Mutating a minibinder against a cytochrome b5-like protein from Mytilus

Target, the Mytilus cytochrome b5-like protein: MSATLRRVHQADSCIISPTTEVVNVQTSKYTLTEVADHQDMTSCWIIIENKVYDVTKFLFEHPGGYDILLEHAGRDATCAFEDVGHSRDAIQILQDYCIGDVIKNK

Starting binder: PSEEMREYADNIIRMVKHSIRRLAGDDEDLEEAEREVERRIREAARSGDKEAIIRVARALLKKYKRIFRARASS

All structures and binding outcomes here were predicted from modeled complexes, not measured.

Round 1 made I12A, R58H and L61Q in the starting binder. I12 had rested on the target's F60 and P63, R58 on F60, and L61 on M41 and T42. From what the model says, the trio likely weakened binding greatly. No reliable pose emerged. Shrinking one hydrophobic side chain and making another polar probably cost nonpolar contact, though neither change was tested alone.

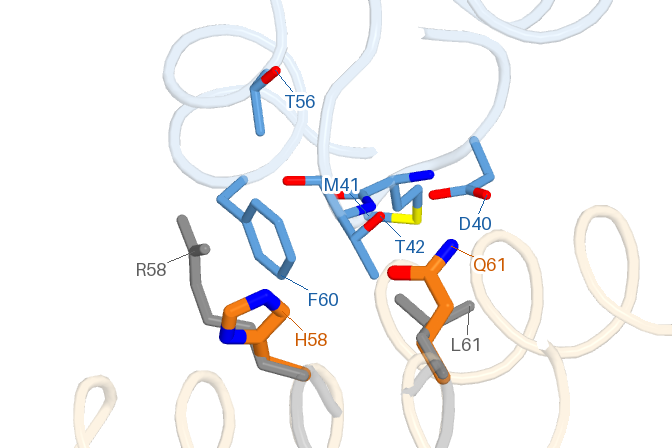
L61Q and R58H laid onto the parent's pose near target D40, M41, T42 and F60, with old side chains gray, new ones orange and target residues blue. Dashes in these pictures mark polar contacts in a single prediction; the text goes by what most predictions agree on, which may be fewer bonds.

Round 2 tried N11S, I12V, H18F and I54L. N11 had hydrogen-bonded to the backbone of target P63, I12 had touched F60 and P63, H18 had lain against L70 and E71, and I54 against F60. This binder was a weaker predicted hit than the parent, the best design so far. Its placement was uncertain, leaving no contacts to explain why.

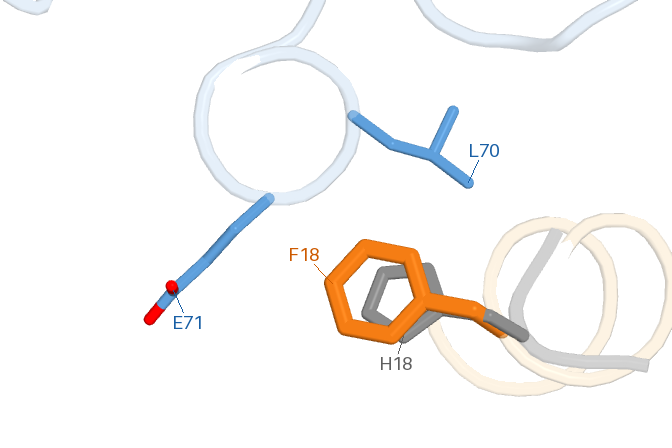
H18F beside target L70 and E71.

Round 3 introduced N11G, L61F and K62L. N11 had bonded to the backbone of target P63, L61 had sat on M41 and T42, and K62 had grazed T42. In our computational screen, the set was predicted to strengthen binding greatly, and it became the parent. F61 covered target D40, M41 and T42, while L62 settled on T42. G11 gave up the hydrogen bond, and binder R14 traded a salt bridge with target D67 for packing on Y66. Binder M15 shifted from target M41 and P63 toward F60 and Y66. Broader nonpolar cover of the D40 to T42 loop plausibly helped, but the mutations share the credit.

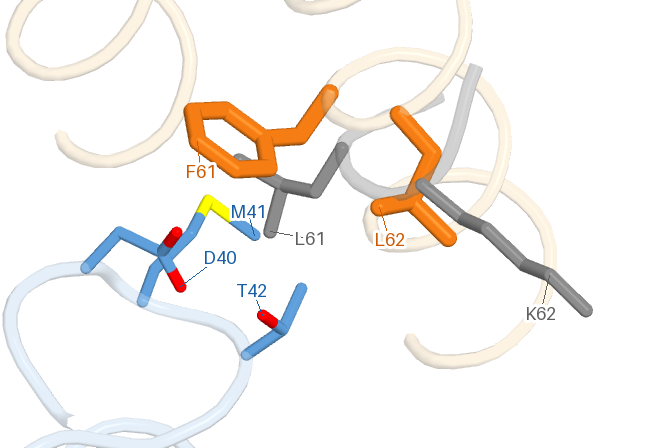
L61F and K62L beside target D40, M41 and T42.

Round 4 combined Y8R, V16I, R58K and F61D. Y8 had bonded to the backbone of target F60 and leaned on P63. V16 had touched M41, R58 had bonded to the backbone of T42, and F61 had spanned D40 to T42. The model suggested much weaker binding and offered no dependable pose. Aspartate at 61 would replace a broad ring with a negative charge near target D40, one plausible cause.

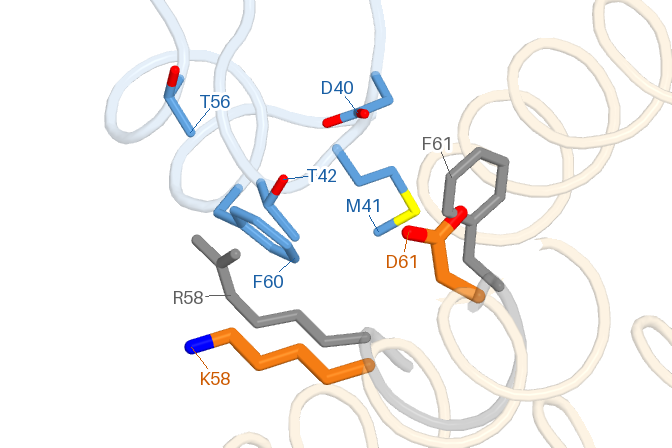
F61D and R58K near target D40, M41, T42 and F60.

Round 5 tested I12E, R58K and K65Y. I12 had packed against target F60 and P63, R58 had bonded to the backbone of T42, and K65 had formed a salt bridge with D40. The variant was a far weaker predicted hit than the parent. The binder shifted: E12 hydrogen-bonded to target Y66, K58 bonded to the backbone of L59, and Y65 found no lasting partner. Binder Y8 lost its hold on F60 and P63. The new bonds apparently could not repay the lost packing and salt bridge.

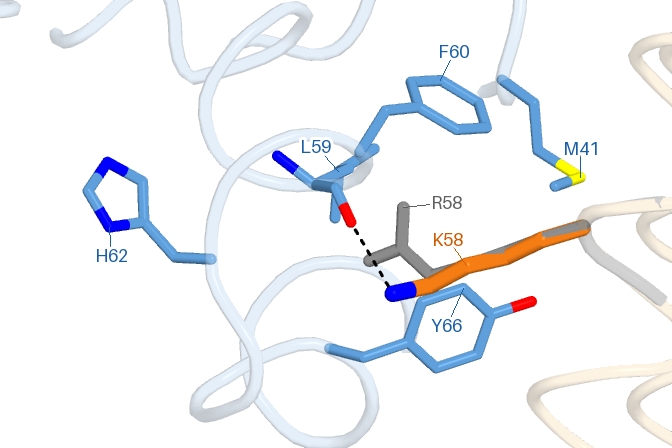
R58K, with the old binder laid onto the new pose, near target L59, F60 and Y66.

Round 6 paired S19N with R22K. S19 had touched target M41, and R22 had bonded to the backbone of L70. The screen predicted essentially unchanged binding, so the parent stayed. N19 touched target D40 and M41 and bonded to the M41 backbone, while K22 bonded to the backbone of Q39. Binder M15 gained M41 but lost L59 and Y66, so gains on one side may have canceled losses on the other.

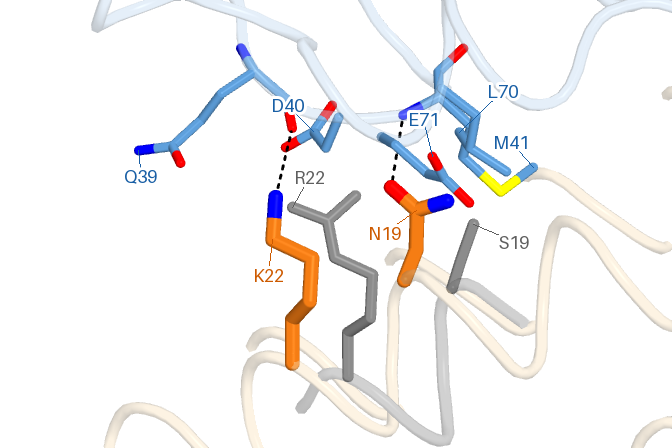
S19N and R22K near target Q39, D40, M41 and L70.

Round 7 made Y8F, M15R, F61D and K65M. Y8 had held target F60 and P63, and M15 had nestled among L59, F60, Y66 and L70. F61 had covered D40 to T42, and K65 had paired with D40. According to the model, binding likely fell sharply, and no convincing pose was found. Two charges had entered largely nonpolar contacts, while a salt bridge and a hydroxyl were removed, and any of these could have contributed.

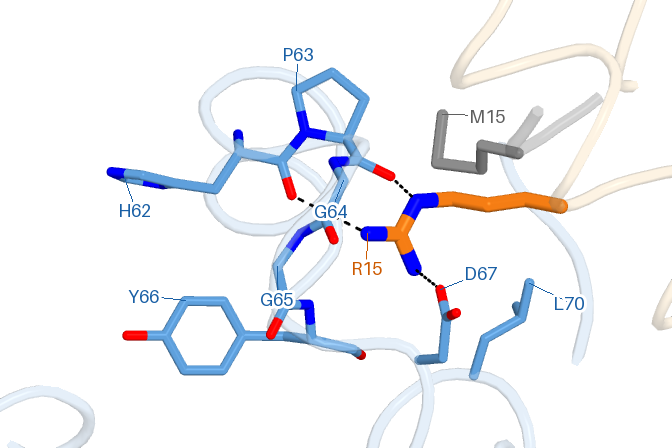
M15R near target P63, Y66, D67 and L70.

Round 8 joined H18Y to S19N. H18 had rested on target Y66 and L70, and S19 on M41. This binder was a comparable predicted hit to the parent and was not kept. Y18 lay on target L70 and E71, N19 again bonded to the M41 backbone, and binder R22 swung from L70 to Q39. Binder R14 and M15 both left Y66, which again suggests an even trade.

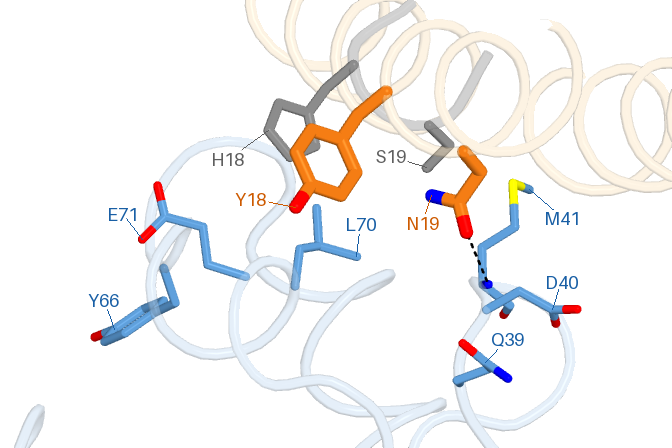
S19N and H18Y near target D40, M41, Y66, L70 and E71.

Round 9 tried R14A and R22P. R14 had packed on target Y66, and R22 had bonded to the backbone of L70. Our screen predicted about the same binding, and the parent remained. A14 still reached Y66, while P22 made no stable contact. Neither arginine seemed essential, even with a replacement as awkward for a helix as proline.

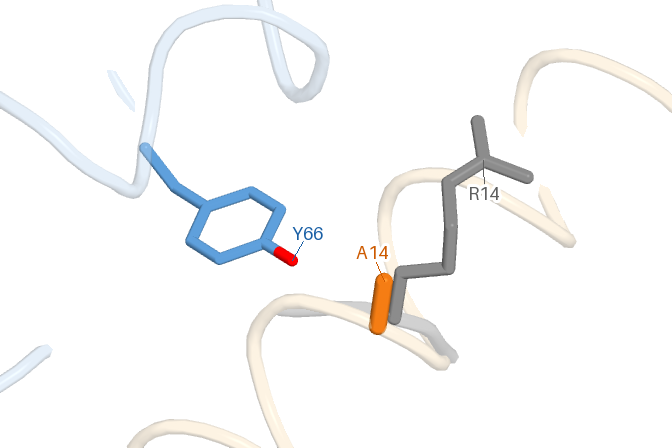
R14A beside target Y66.

Round 10 brought M15I, A57W, R58F and F61W. M15 had contacted target L59, F60, Y66 and L70, and A57 had brushed M41. R58 had bonded to the backbone of T42, and F61 had covered D40 to T42. Going by the model, these likely diminished binding severely. No trustworthy pose resulted. Every replacement was hydrophobic, so shape may have been the problem: large rings could crowd helix 3, and branched isoleucine lacks methionine's flexible reach.

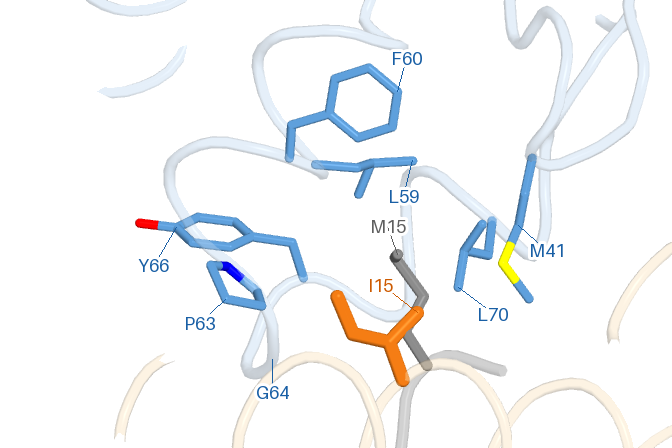
M15I among target M41, L59, F60, P63, Y66 and L70.

Round 11 made H18Y and S74Q. H18 had lain on target Y66 and L70, while S74, at the binder's tail, had no regular partner. The binder was a stronger predicted hit and became the parent. Y18 kept both contacts, Q74 stayed free, and binder R58 lost its bond to target T42. The larger ring may cover Y66 and L70 better. In round 8, alongside N19, it had missed Y66 and brought no gain, though a role for Q74 cannot be excluded.

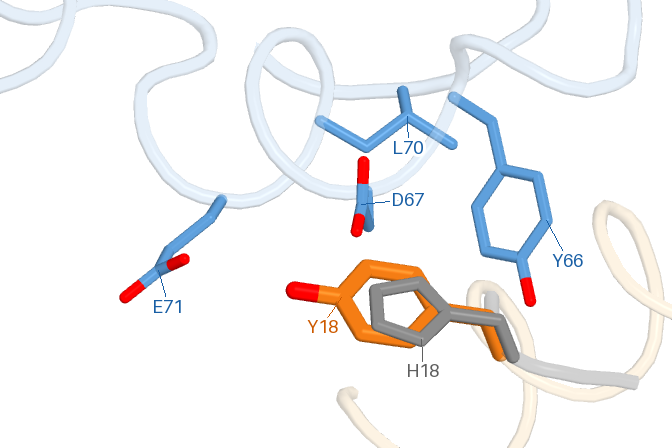
H18Y beside target Y66, D67, L70 and E71.

Round 12 tested S19N, R22K and R55A. S19 had touched target M41, R22 had bonded to the backbone of L70, and R55 had no persistent contact. The screen predicted little change, and the mutations were dropped. N19 and K22 bonded to the backbones of target M41 and Q39, respectively, and A55 stayed clear. Binder R14, M15 and Y18 all lost Y66. Every variant with N19 showed this sort of exchange, apparently without net benefit.

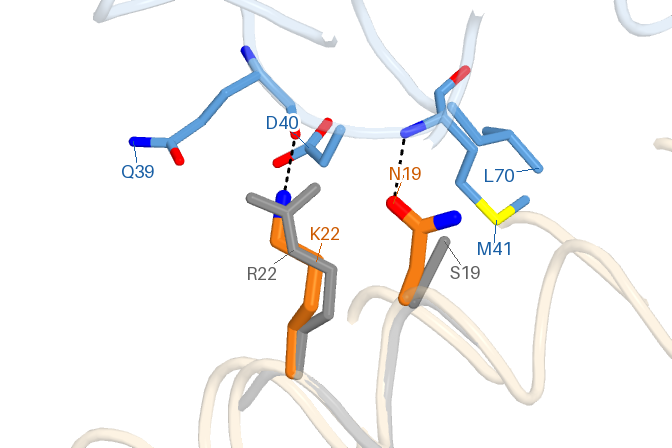
S19N and R22K, with the old binder laid onto the new pose, near target Q39, D40, M41 and L70.

Round 13 paired Y8K with K65R. Y8 had bonded to the backbone of target F60 and packed on P63, and K65 had paired with D40. The model indicated that binding likely weakened. R65 preserved the salt bridge, but K8 only skimmed target E61 and P63. Losing tyrosine's ring and hydrogen bond was the likelier cause.

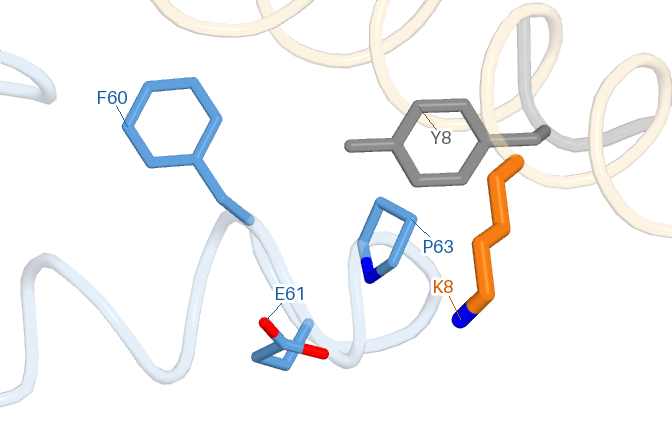
Y8K beside target F60, E61 and P63.

Round 14 combined I12M, R22K, L23V and K50R. I12 had rested on target F60 and P63, and R22 had bonded to the backbone of L70. L23 and K50 had no consistent partners. This binder was a stronger predicted hit and took over as parent. M12 and K22 kept their predecessors' contacts, V23 stayed free, and R50 grazed target E61. Binder M15 added M41 and P63 to its contacts. A flexible methionine at 12 may have let its neighbor seat more fully, although no variant isolated it.

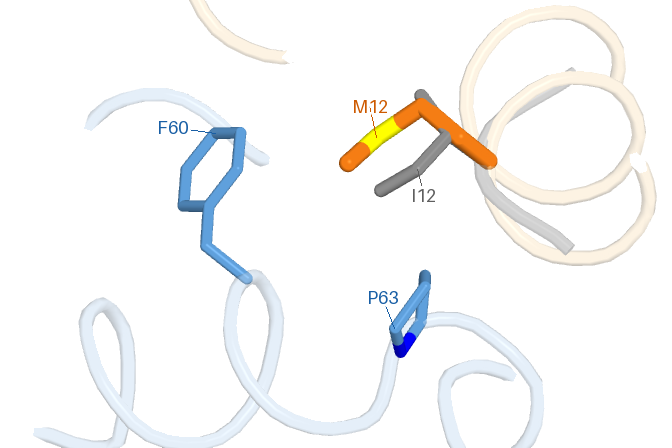
I12M beside target F60 and P63.

Round 15 introduced S19A, I54V, R58G and F61E. S19 had touched target M41, I54 and R58 had packed on F60, and F61 had covered D40 to T42. Our screen predicted weaker binding. A19 and V54 kept their contacts, but G58 left F60. The binder's new E61 hydrogen-bonded to target M41 and T42 yet put its negative charge near D40. Binder R69 gained a salt bridge to D40, while R14, M15 and Y18 lost Y66. Repulsion and thinner packing probably outweighed the added polar contacts.

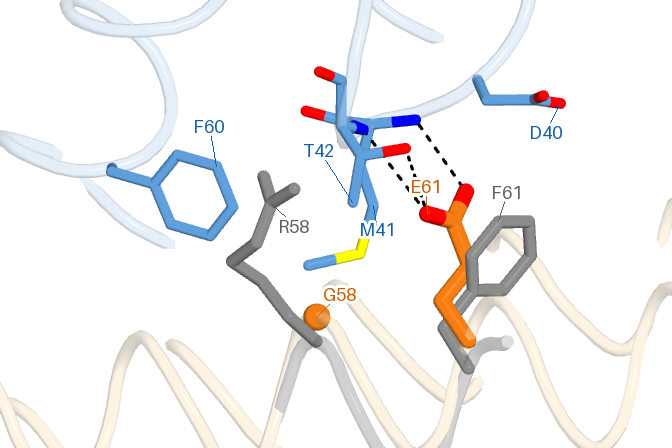
F61E and R58G near target D40, M41, T42 and F60.

Round 16 made M12R, R14A, F61L and L62M. M12 had sat on target F60 and P63, R14 on Y66, F61 on D40 to T42, and L62 on T42. By the model's account, binding likely dropped steeply, with no credible pose. R14A had been tolerated in round 9, so suspicion falls more on the charge at 12 and the lost ring at 61.

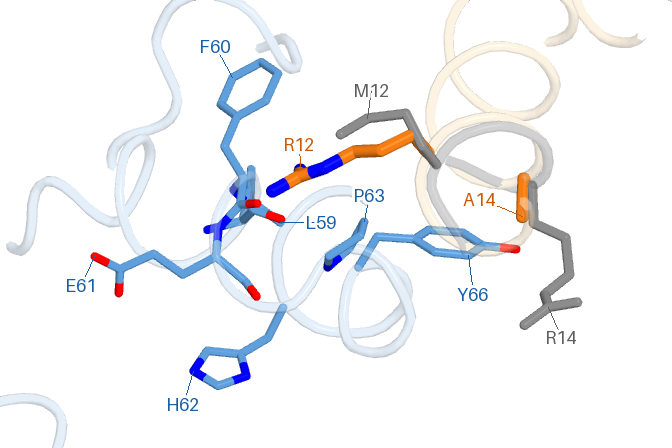
M12R and R14A laid onto the parent's pose near target F60, P63 and Y66.

Round 17 tried M15E, V16S, I54K and R58S. M15 had touched target M41, L59, F60, P63, Y66 and L70. V16 had met M41, and I54 and R58 had met F60. The variant was a far weaker predicted hit than the parent and could not be placed reliably. Charged or small polar side chains would be expected to suit this hydrophobic surface poorly.

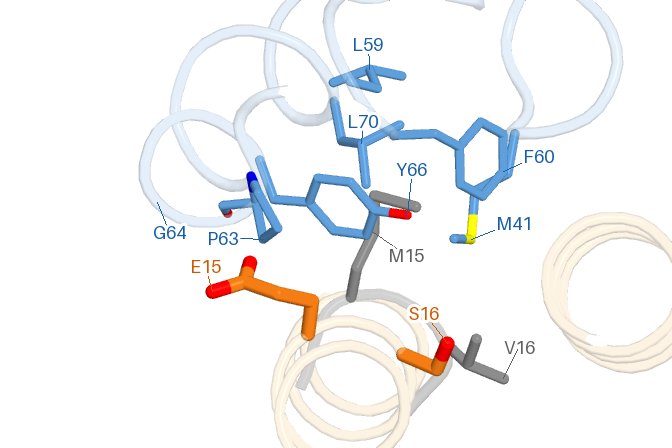
M15E and V16S near target M41, L59, F60, P63, Y66 and L70.

Round 18 paired S19G with K22L. S19 had touched target M41, and K22 had bonded to the backbone of L70. The screen predicted a loss of binding strength. G19 lost M41, L22 merely brushed L70, and binder M15 also lost L70. Since round 9 had tolerated losing the bond from position 22, glycine is the stronger suspect, as it removes a contact and can loosen a helix.

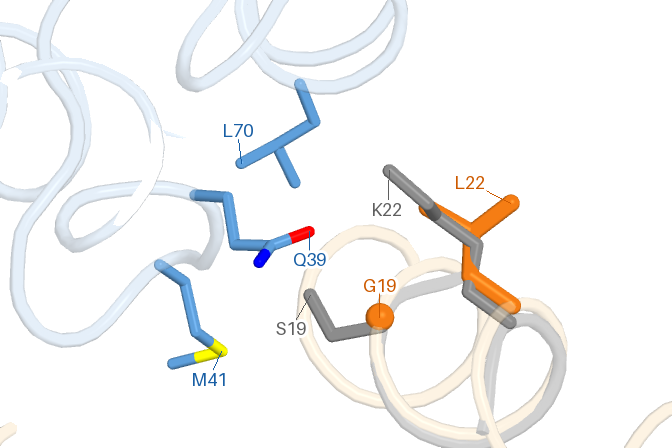
K22L and S19G near target Q39, M41 and L70.

Round 19 tested Y8F, R50K and R58H. Y8 had bonded to the backbone of target F60 and packed on P63, R50 had grazed E61, and R58 had lain on F60. From what the model says, binding likely diminished. F8 kept P63 and H58 kept F60, while K50 made no lasting contact. Phenylalanine lacks the hydroxyl for the backbone bond, a likely cause that agrees with round 13, though the other mutations may have contributed.

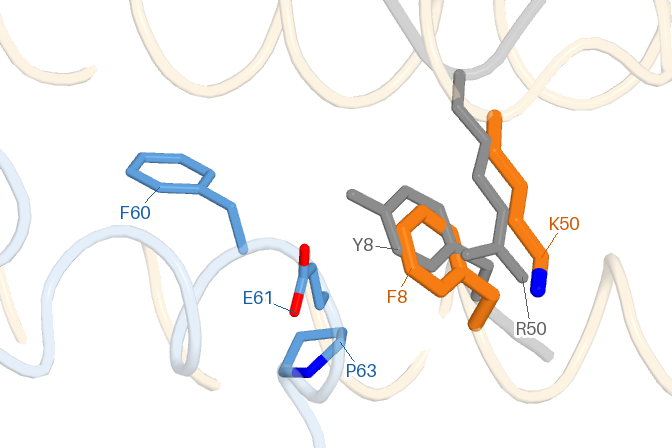
Y8F and R50K near target F60, E61 and P63.

The best design overall came from round 14 and carried N11G, I12M, H18Y, R22K, L23V, K50R, L61F, K62L and S74Q. Its interface was modeled with confidence, and it was predicted to bind far better than the starting binder.

Final binder: PSEEMREYADGMIRMVKYSIRKVAGDDEDLEEAEREVERRIREAARSGDREAIIRVARALFLKYKRIFRARASQ

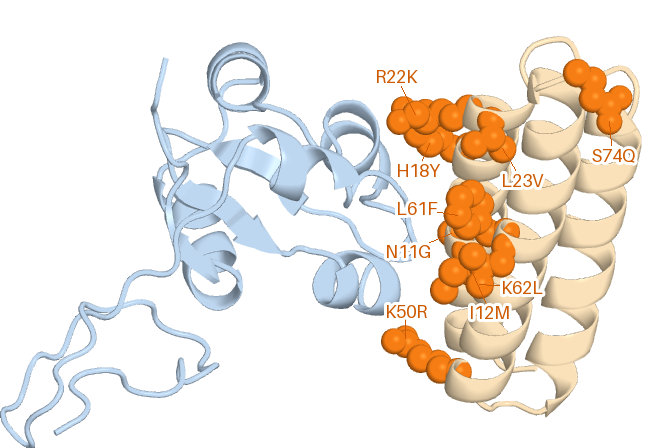
The whole final complex, with the target pale blue, the binder pale orange and side chains that differ from the start as orange spheres.

The predictions favor a binder that covers the target's hydrophobic surface of M41, L59, F60, P63, Y66 and L70. On binder helix 1, that means flexible methionine at 15 and a sizable nonpolar residue, preferably methionine, at 12. Tyrosine suits position 8, where it can bond to the backbone of target F60, and position 18, over Y66 and L70. Binder V16 and S19 add contact with target M41, while positions 14 and 22 appear more forgiving.

On helix 3, the predictions favor phenylalanine at 61 and leucine at 62 over the target's D40 to T42 loop. They also favor I54 and R58 against target F60, and a positive charge at 65 facing D40.

They disfavor charges at binder positions 12 and 15, acids at 61, glycine at 19, loss of the tyrosine at 8, and crowding helix 3 with large rings. Extra hydrogen bonds brought no predicted gain when they came at the cost of packing. Because mutations were always tested in groups, each of these preferences remains an inference.